Q: How can a small helical binder hold a site that mixes greasy side chains, charged groups and loop backbone? The target is phosphoglycerate mutase from Betaproteobacteria.

Target sequence: MTTTRFCLVRHGETDWNVERRLQGFTDIPLNEKGVRQANQMASALQAIDLQFDVLYASDLQRAAQTAQAIEKVFGVSAIAHKALRERNLGALQGLTTQEAPDLEPELWNTHLRRSLHEELRGGESIAQFANRIKDALEQICLKHAGKTVLLVSHGGALDMMYRIASNQALDADKAISVPNASLSWISHDGQSWKVDNWADVSHLEGLALDNLDL

Starting binder: SESERELEAFLEFSREQAEEFTEEVEEYLEEFKDNPEVRRKLRKLKSLMEDVKELAENLFEDAEGEPRKKVKKAFERAVELLKQGLEKVVKKAR

This is the structural model for those sequences.
């Protein structure tokens, strides 16, 4: 039995996160705080000697920049993968959560309901998004069978990975929380997915333990 | 909101913990001003407290609900470990 393990990490902060502005496929870079978050997280992962065989990242700047911090401290190269992008939010992209109900009420309602098959104008339906993520995870499992994959992606994409791995309804409301720099673990044993641990923060304690050999 | 109030309380708590620790380290840096090896260890502990504080604040800000309790617990444990490390460095140096 071959188990492939995924350690999932969300990208650092962008200015659009601060503004509550919907990003989707829009290629917004990390802000200054986001760069610090990425560097601090990478240092914490190094301090606990996180074991992984390969690093994947969404090709959007905010994810790639977060992965770059990991590349630097571990001496590895990230594999950029377009299929690991956030949901394409189409015409909602660039609107704040305050603007969207006024400017695109029907699309906003579709988004809030997580309508399974309705496309966001110019964007993806939930079903299309789920299929894209599922296919990407399966391809990575085939290519890296039995290995540990560190994967940098986006809040919506990580929530979708949770739903796929836990067999949760794709259209269920209430997204699961995935704080920046937390570590979320899923695995595939060749037959099925499993959520092993979600939003783990024990590396915070681990960072302090590194000092005990002073 | 409740979430914002929780964040403000945690930021105040984490700042107070880091300031208290840093002030203590600065006192020891003066006490051991002629001991480069001890000073290196003291500066390392100070740096670790800054790293722990910033990472904890990141995690707490992005979390909501029960995950915030996990972050606070992990931060408190990390601070305790750093205080133990400080005591060890000072005791050995004396």
């Amino acid at each position: 039995m071959t188990t492939t393990r995924f350690c999932l990490v969300r990208h650092g902060e962008t200015d659009w996160n601060v503004e509550r502005r919907l990003q989707g496929f829009t290629d917004i870079p990390l802000n200054e705080k986001g760069v610090r978050q990425a560097n601090q997280m990478a240092s914490a992962l190094q301090a606990i000697d996180l074991q992984f065989d390969v690093l994947y990242a969404s090709d959007l700047q905010r994810a790639a920049q977060t992965a770059q911090a990991i590349e630097k401290v571990f001496g590895v190269s990230a594999i950029a993968h377009k299929a690991l992008r956030e949901r394409n939010l189409g015409a909602l992209q660039g609107l704040t959560t305050q603007e969207a109900p006024d400017l695109e009420p029907e699309l906003w309602n579709t988004h809030l309901r997580r309508s399974l098959h309705e496309e966001l104008r110019g964007g993806e339906s939930i079903a299309q998004f789920a299929n894209r993520i599922k296919d990407a995870l399966e391809q990575i499992c085939l290519k890296h069978a039995g290995k540990t994959v560190l994967l940098v992606s986006h809040g919506g994409a990580l929530d979708m990975m949770y739903r796929i791995a836990s067999n949760q309804a794709l259209d269920a409301d209430k997204a699961i929380s995935v704080p920046n720099a937390s570590l979320s673990w899923i695995s595939h044993d060749g037959q099925s997915w499993k959520v092993d641990n979600w939003a783990d923060v024990s590396h915070l304690e681990g960072l302090a333990l590194d000092n005990l050999d002073l | 909101s409740e979430s914002e109030r929780e964040l403000e309380a945690f930021l105040e708590f984490s700042r107070e913990q880091a300031e208290e620790f840093t002030e203590e380290v600065e006192e020891y840096l003066e006490e051991f001003k002629d001991n480069p090896e001890v000073r290196r260890k003291l500066r390392k502990l100070k740096s670790l407290m800054e790293d722990v504080k910033e990472l904890a604040e990141n995690l707490f800000e992005d979390a909501e609900g029960e995950p915030r309790k996990k972050v606070k617990k992990a931060f408190e444990r990390a601070v305790e470990l750093l205080k133990q490390g400080l005591e060890k460095v000072v005791k050995k140096a004396r």

A: It has to cover nonpolar surface while leaving polar groups with partners, whether water or protein. Every structure and outcome here is computed, and none is measured. Each design is compared with the working design, the best one so far.

Q: True or false: L to I at position 81 would outperform the starting binder.

A: True, it is predicted to bind better, and it becomes the working design. In the binder's third helix, I81 lies against target A208 and L209, as leucine does. Elsewhere, binder L48 gains contact with target D210 and binder D62 with target N180, while contacts with target Q40 disappear. These shifts do not clearly explain the gain.

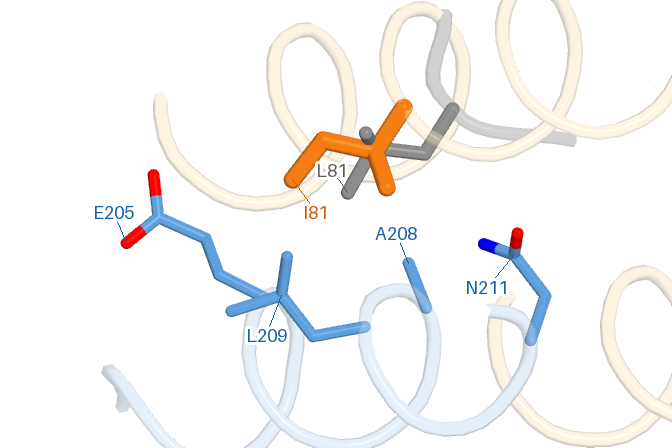
L to I at position 81 near target A208 and L209, with the old side chain gray, the new one orange and target residues blue. The close-ups each come from a single predicted structure, whose polar contacts are dashed; the discussion ignores those that don't recur across predictions.

Q: Up, down or flat: binding after L to N at position 48?

A: Up, by prediction, and the mutation is kept. In the second helix, L48 rests against target D210 and N211, whereas N48 hydrogen bonds to the backbone of target A208 and D210. Binder K41 also gains a backbone hydrogen bond to target D213, though binder contacts with target L214 are lost. An amide probably suits this loop because it can pair with backbone groups that leucine cannot.

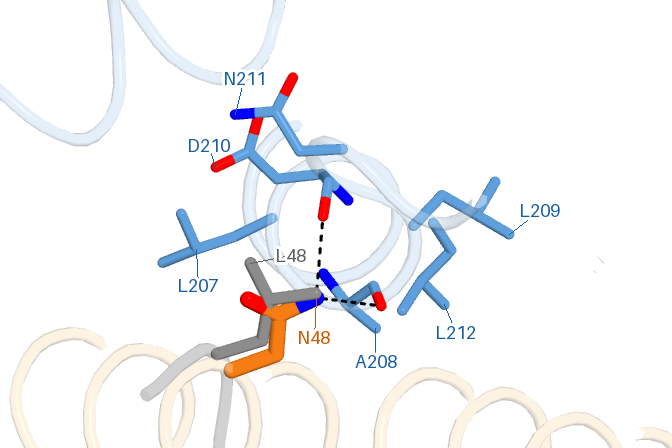
L to N at position 48, with target residues L207 through L212.

Q: I'm worried that A to I at position 56 might wreck binding. Should I be?

A: Yes, predicted binding is far worse, so alanine stays. Both side chains meet target L204 from the second helix. With isoleucine, however, binder A74 loses target L204 and binder L59 loses target S182, despite new polar contacts elsewhere. The extra bulk may push neighbouring residues off the surface.

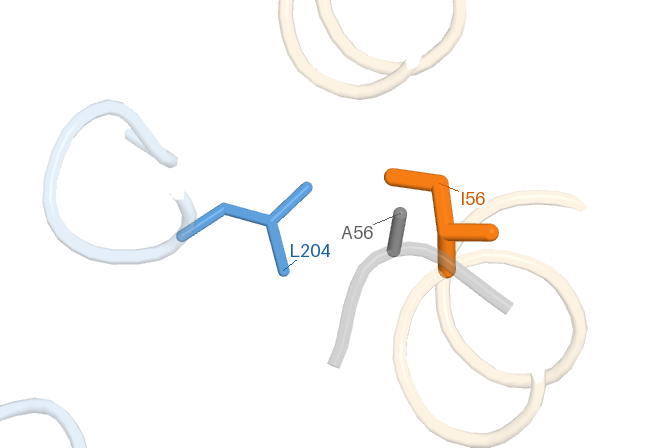
A to I at position 56, beside target L204.

Q: How would the binder fare with D to S at position 51, P to V at position 67 and I to L at position 81?

A: Likely better, and all three are carried forward. Binder V67, in the third helix, reaches target P179 and A199, where proline has no lasting contact. Binder S51 only grazes target L207, which aspartate lies against. The restored L81 keeps target E205 and L209 but loses A208. The new nonpolar contact at 67 is a plausible benefit, but no single mutation can be credited.

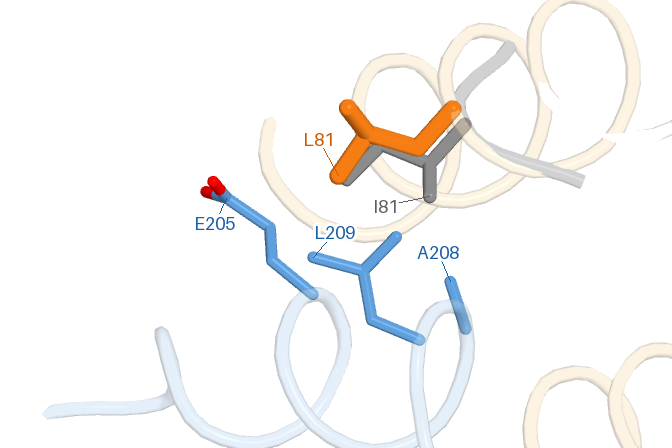
I to L at position 81, with target E205, A208 and L209.

Q: True or false: K to W at position 44 would outperform the working design.

A: False, it is predicted to do far worse, and lysine stays. From the second helix, K44 forms a salt bridge with target D210 and lies along N211 and L212. Tryptophan finds no stable partner, and binder K41 and N48 each lose a backbone hydrogen bond. The positive charge probably helps hold this acidic loop in place.

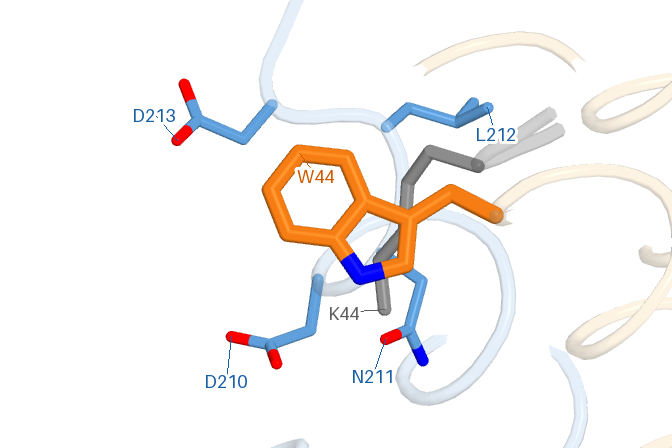
K to W at position 44, with target D210 through D213.

Q: Does binding go up, down or stay flat after K to I at position 70?

A: Down in the prediction, so it is dropped. K70, in the third helix, hydrogen bonds to the backbone of target W198 and A199, while isoleucine merely brushes target V201. It apparently lacks both the reach and the donor group that this backbone needs.

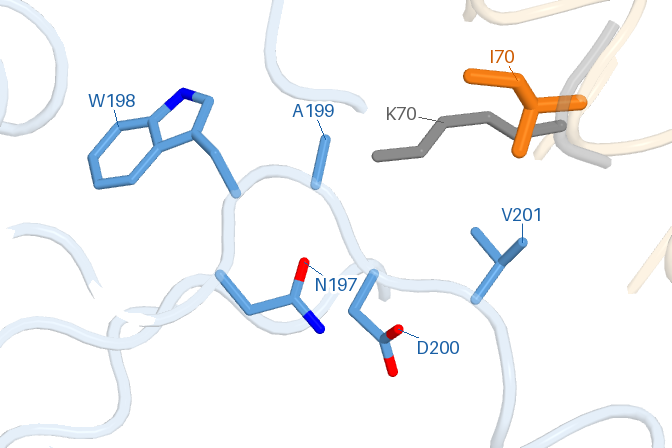
K to I at position 70, with target W198, A199 and V201.

Q: Should I worry about L to E at position 55?

A: Yes, modelled binding falls sharply, and leucine stays. L55 sits in the second helix against target L204 and L207. Glutamate keeps those neighbours and adds a hydrogen bond to target H203, but that probably fails to repay the cost of drawing a charge out of water and placing it among leucines.

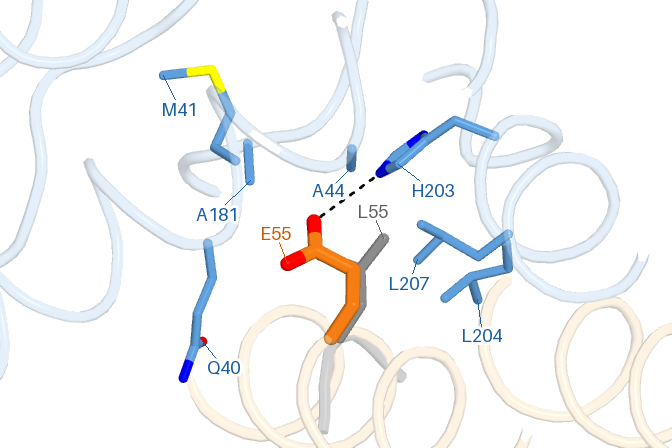
L to E at position 55, with target H203, L204 and L207.

Q: Were the binder to carry L to R at position 59, how would it fare?

A: Likely far worse, so it is set aside. L59, in the second helix, nestles among target P179, A181, S182, V201 and L204. With arginine, no reliable bound arrangement emerges, so there are no new contacts to read. A long, charged side chain is presumably a poor fit for this mostly nonpolar patch.

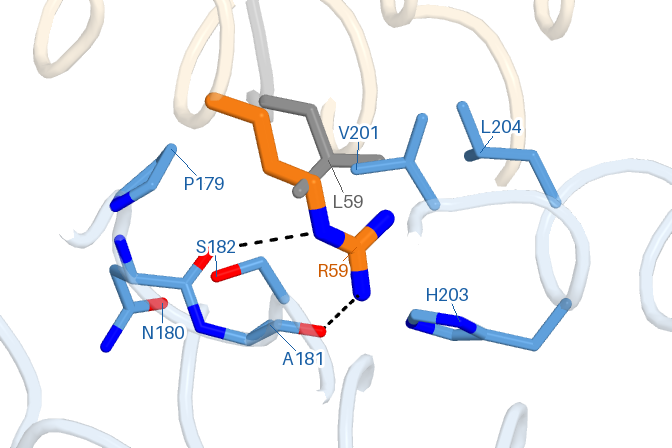
L to R at position 59, with target P179, A181, S182, V201 and L204.

Q: True or false: L to I at position 59 would beat the working design.

A: False, the two are predicted to roughly tie, and leucine stays. Isoleucine keeps target A181 and V201 while giving up P179, S182 and L204. This suggests that nonpolar character and similar size matter more here than the exact set of contacts.

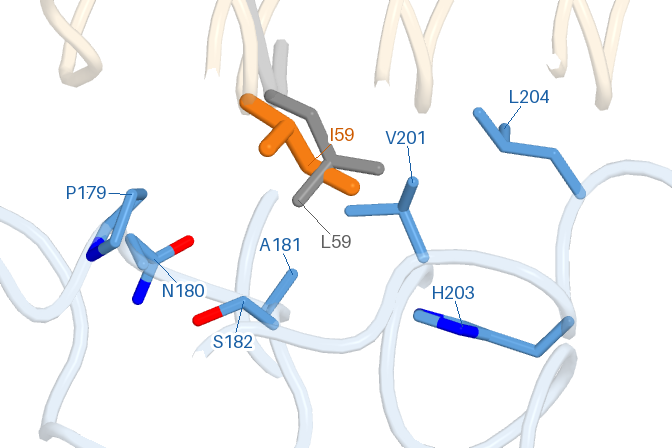
L to I at position 59, with target P179, A181, S182, V201 and L204.

Q: Up, down or flat after L to I at position 45, N to P at position 58 and L to Q at position 59?

A: Far down, as computed, and none is kept. Binder I45 still meets target L212. Binder P58 loses asparagine's hydrogen bond to target Q37, and binder Q59 bonds to the backbone of target N180 but loses A181, S182 and L204. Proline may distort the second helix, and glutamine puts a polar group on the greasy patch, but their effects cannot be separated.

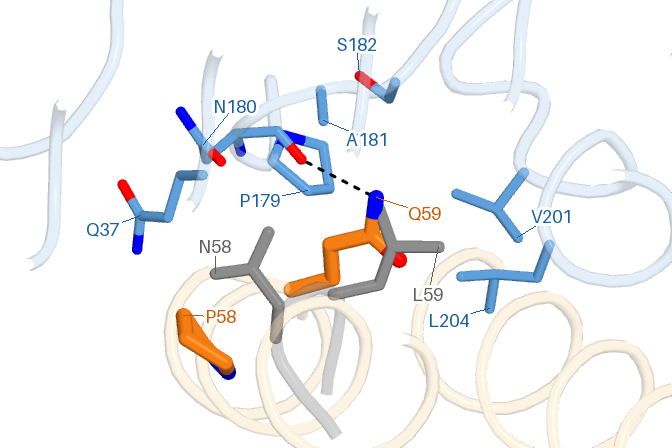
L to Q at position 59 and N to P at position 58, with target Q37, P179, N180 and V201.

Q: Might N to I at position 48 damage binding?

A: Yes, binding is predicted to worsen, so asparagine stays. In the working design, N48 hydrogen bonds to the backbone of target L207, A208 and D210. Isoleucine hardly reaches L207 and A208, and binder K41 and K44 lose their polar links to target D213 and D210. As with leucine, a hydrocarbon seems unable to replace the amide.

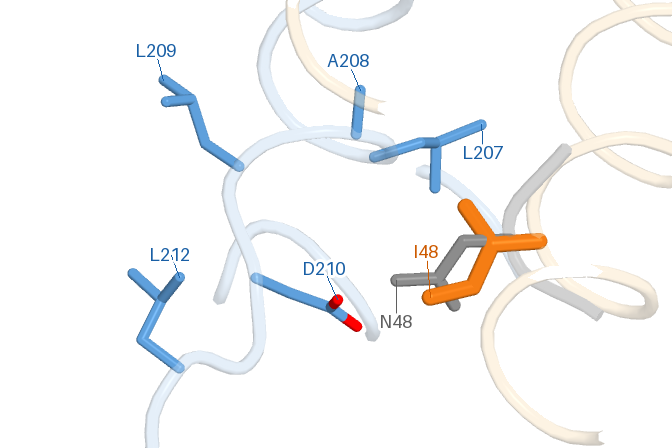
N to I at position 48, with target L207, A208 and D210.

Q: How would it fare with K to N at position 44, S to V at position 51 and D to F at position 62?

A: Likely worse, and all three are dropped. Binder N44 trades the salt bridge with target D210 for a backbone hydrogen bond to N211, and binder V51 settles against target L207. At the end of the second helix, D62 pairs with target R10 and the backbone of N180, whereas phenylalanine lies against target E13 and K33. Losing charge pairs may be the cost, though no mutation is isolated.

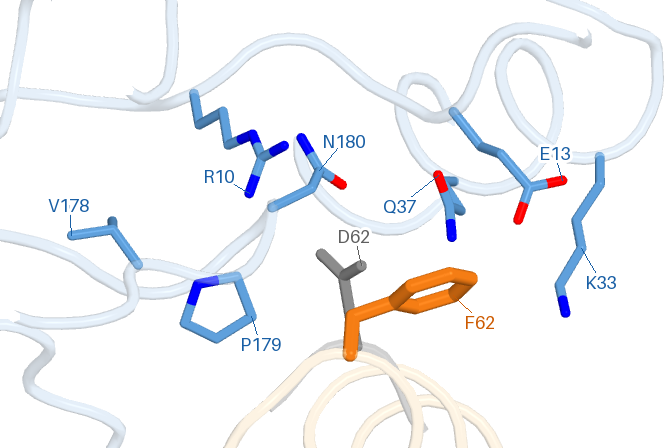
D to F at position 62, with target R10, E13, K33 and N180.

Q: True or false: E to D at position 61, E to S at position 64 and A to T at position 74 would together outperform the working design.

A: False, a near tie is expected, and the working design stands. Binder D61 preserves the salt bridge with target K33, while binder S64, in a loop, has only a faint contact left with target S177. Binder T74 keeps target V201 and L204 and adds E205. These modest changes may each be tolerated, or may offset one another.

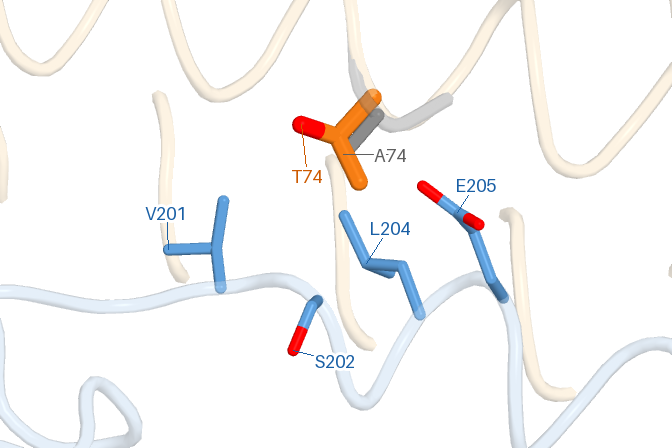
A to T at position 74, with target V201, L204 and E205.

Q: Up, down or flat: K to M at position 92?

A: Flat, by prediction, so lysine stays. Near the end of the third helix, methionine rests on target L214, which lysine only skims. L214 is the last residue of the target chain and may be too mobile to reward the contact.

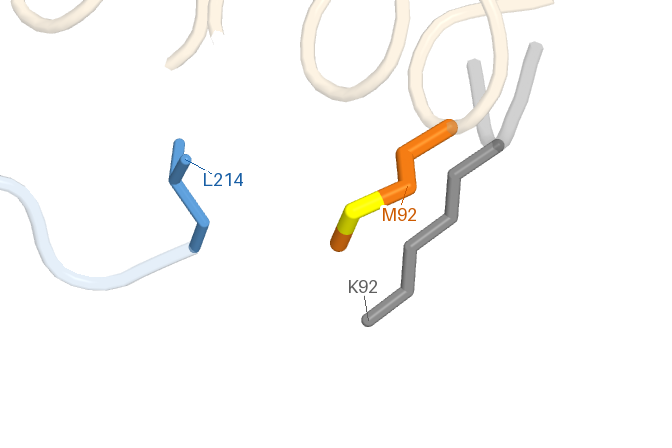
K to M at position 92, beside target L214.

Q: Should I be worried about V to W at position 71, A to Y at position 74 and R to S at position 77?

A: Yes, predicted binding is much worse, and none is kept. In the third helix, W71 adds target P179, S182 and the backbone of A199 to valine's contact with V201. Binder Y74 gains target S202 and E205 but loses L204, and binder S77 hydrogen bonds to E205, which arginine lies against. Binder V67 loses target P179. The rings may crowd the interface despite their added contacts, but the blame cannot be divided.

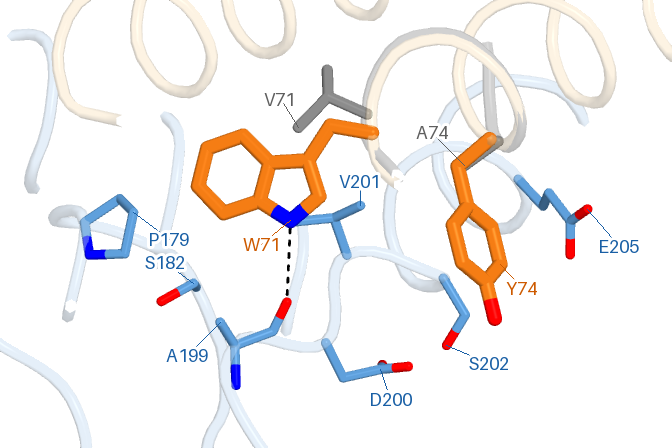
A to Y at position 74 and V to W at position 71, with target P179, S182, V201 and E205.

Q: Were the binder to carry K to N at position 41, D to W at position 62 and A to Y at position 78, how would it compare?

A: Likely far worse, so these are discarded. In the working design, binder K41 bonds to the backbone of target D213, binder D62 pairs with target R10, and binder A78 sits just within reach of target L204, E205 and A208. The variant has no dependable modelled placement. Lost polar partners or added bulk could each be responsible.

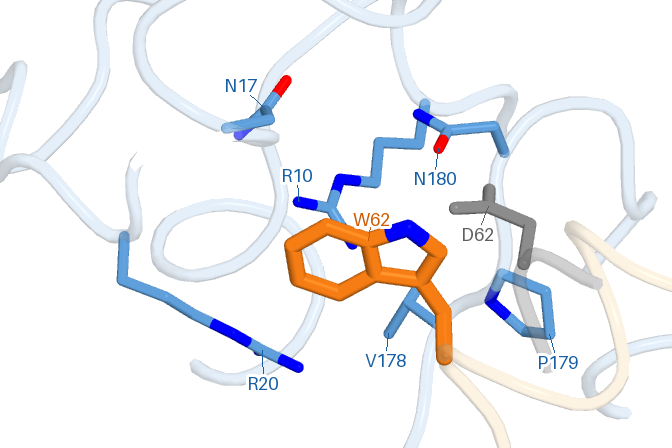
D to W at position 62, with target R10, P179 and N180.

Q: True or false: L to F at position 82 would outperform the working design.

A: False, it is predicted to underperform, and leucine stays. From the third helix, phenylalanine keeps leucine's contact with target A208 and adds N211. However, binder K41 loses its hydrogen bond to target D213 and binder K44 its salt bridge with target D210. The ring may nudge that loop out of position.

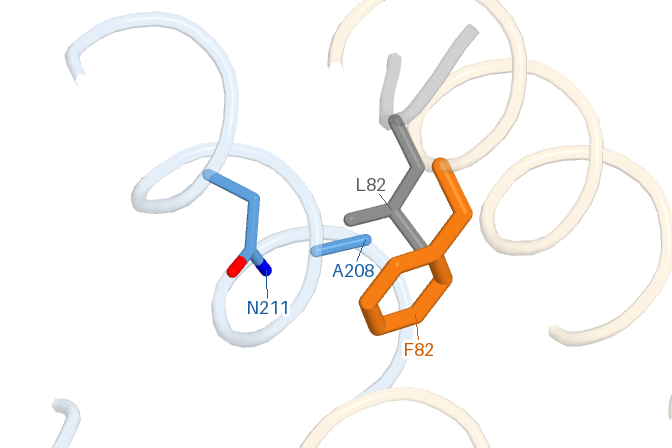
L to F at position 82, with target A208 and N211.

Q: Which design is best overall?

A: It carries L to N at position 48, D to S at position 51 and P to V at position 67, with position 81 back at leucine. It is predicted to bind far better than the start, with a confidently modelled interface.

Final binder: SESERELEAFLEFSREQAEEFTEEVEEYLEEFKDNPEVRRKLRKLKSNMESVKELAENLFEDAEGEVRKKVKKAFERAVELLKQGLEKVVKKAR

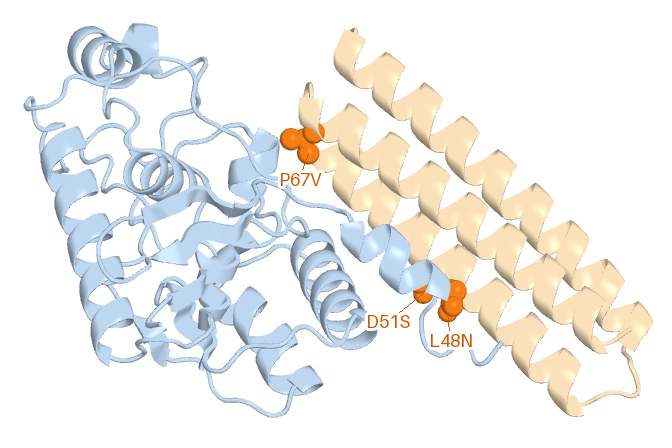
The whole final complex, with the target pale blue, the binder pale orange and side chains that differ from the start as orange spheres.

Q: What does this target want from a binder?

A: The predictions favor a compact nonpolar centre over target P179, A181, V201, L204 and L207, with leucine at binder position 55, leucine or isoleucine at 59 and a small alanine at 56. Binder V67 extends that surface, though its benefit is not isolated.

Around the centre, they favor polar side chains with specific partners. Binder N48 and K70 hydrogen bond to target backbone, and binder K44 pairs with target D210. Binder K41 and D62 also have polar partners, although they are only changed alongside other mutations.

They disfavor charge at binder positions 55 and 59, hydrocarbons at 48 and 70, and extra bulk at 56 and 82. Every design that adds an aromatic ring has worse predicted binding, even when the ring makes new contacts.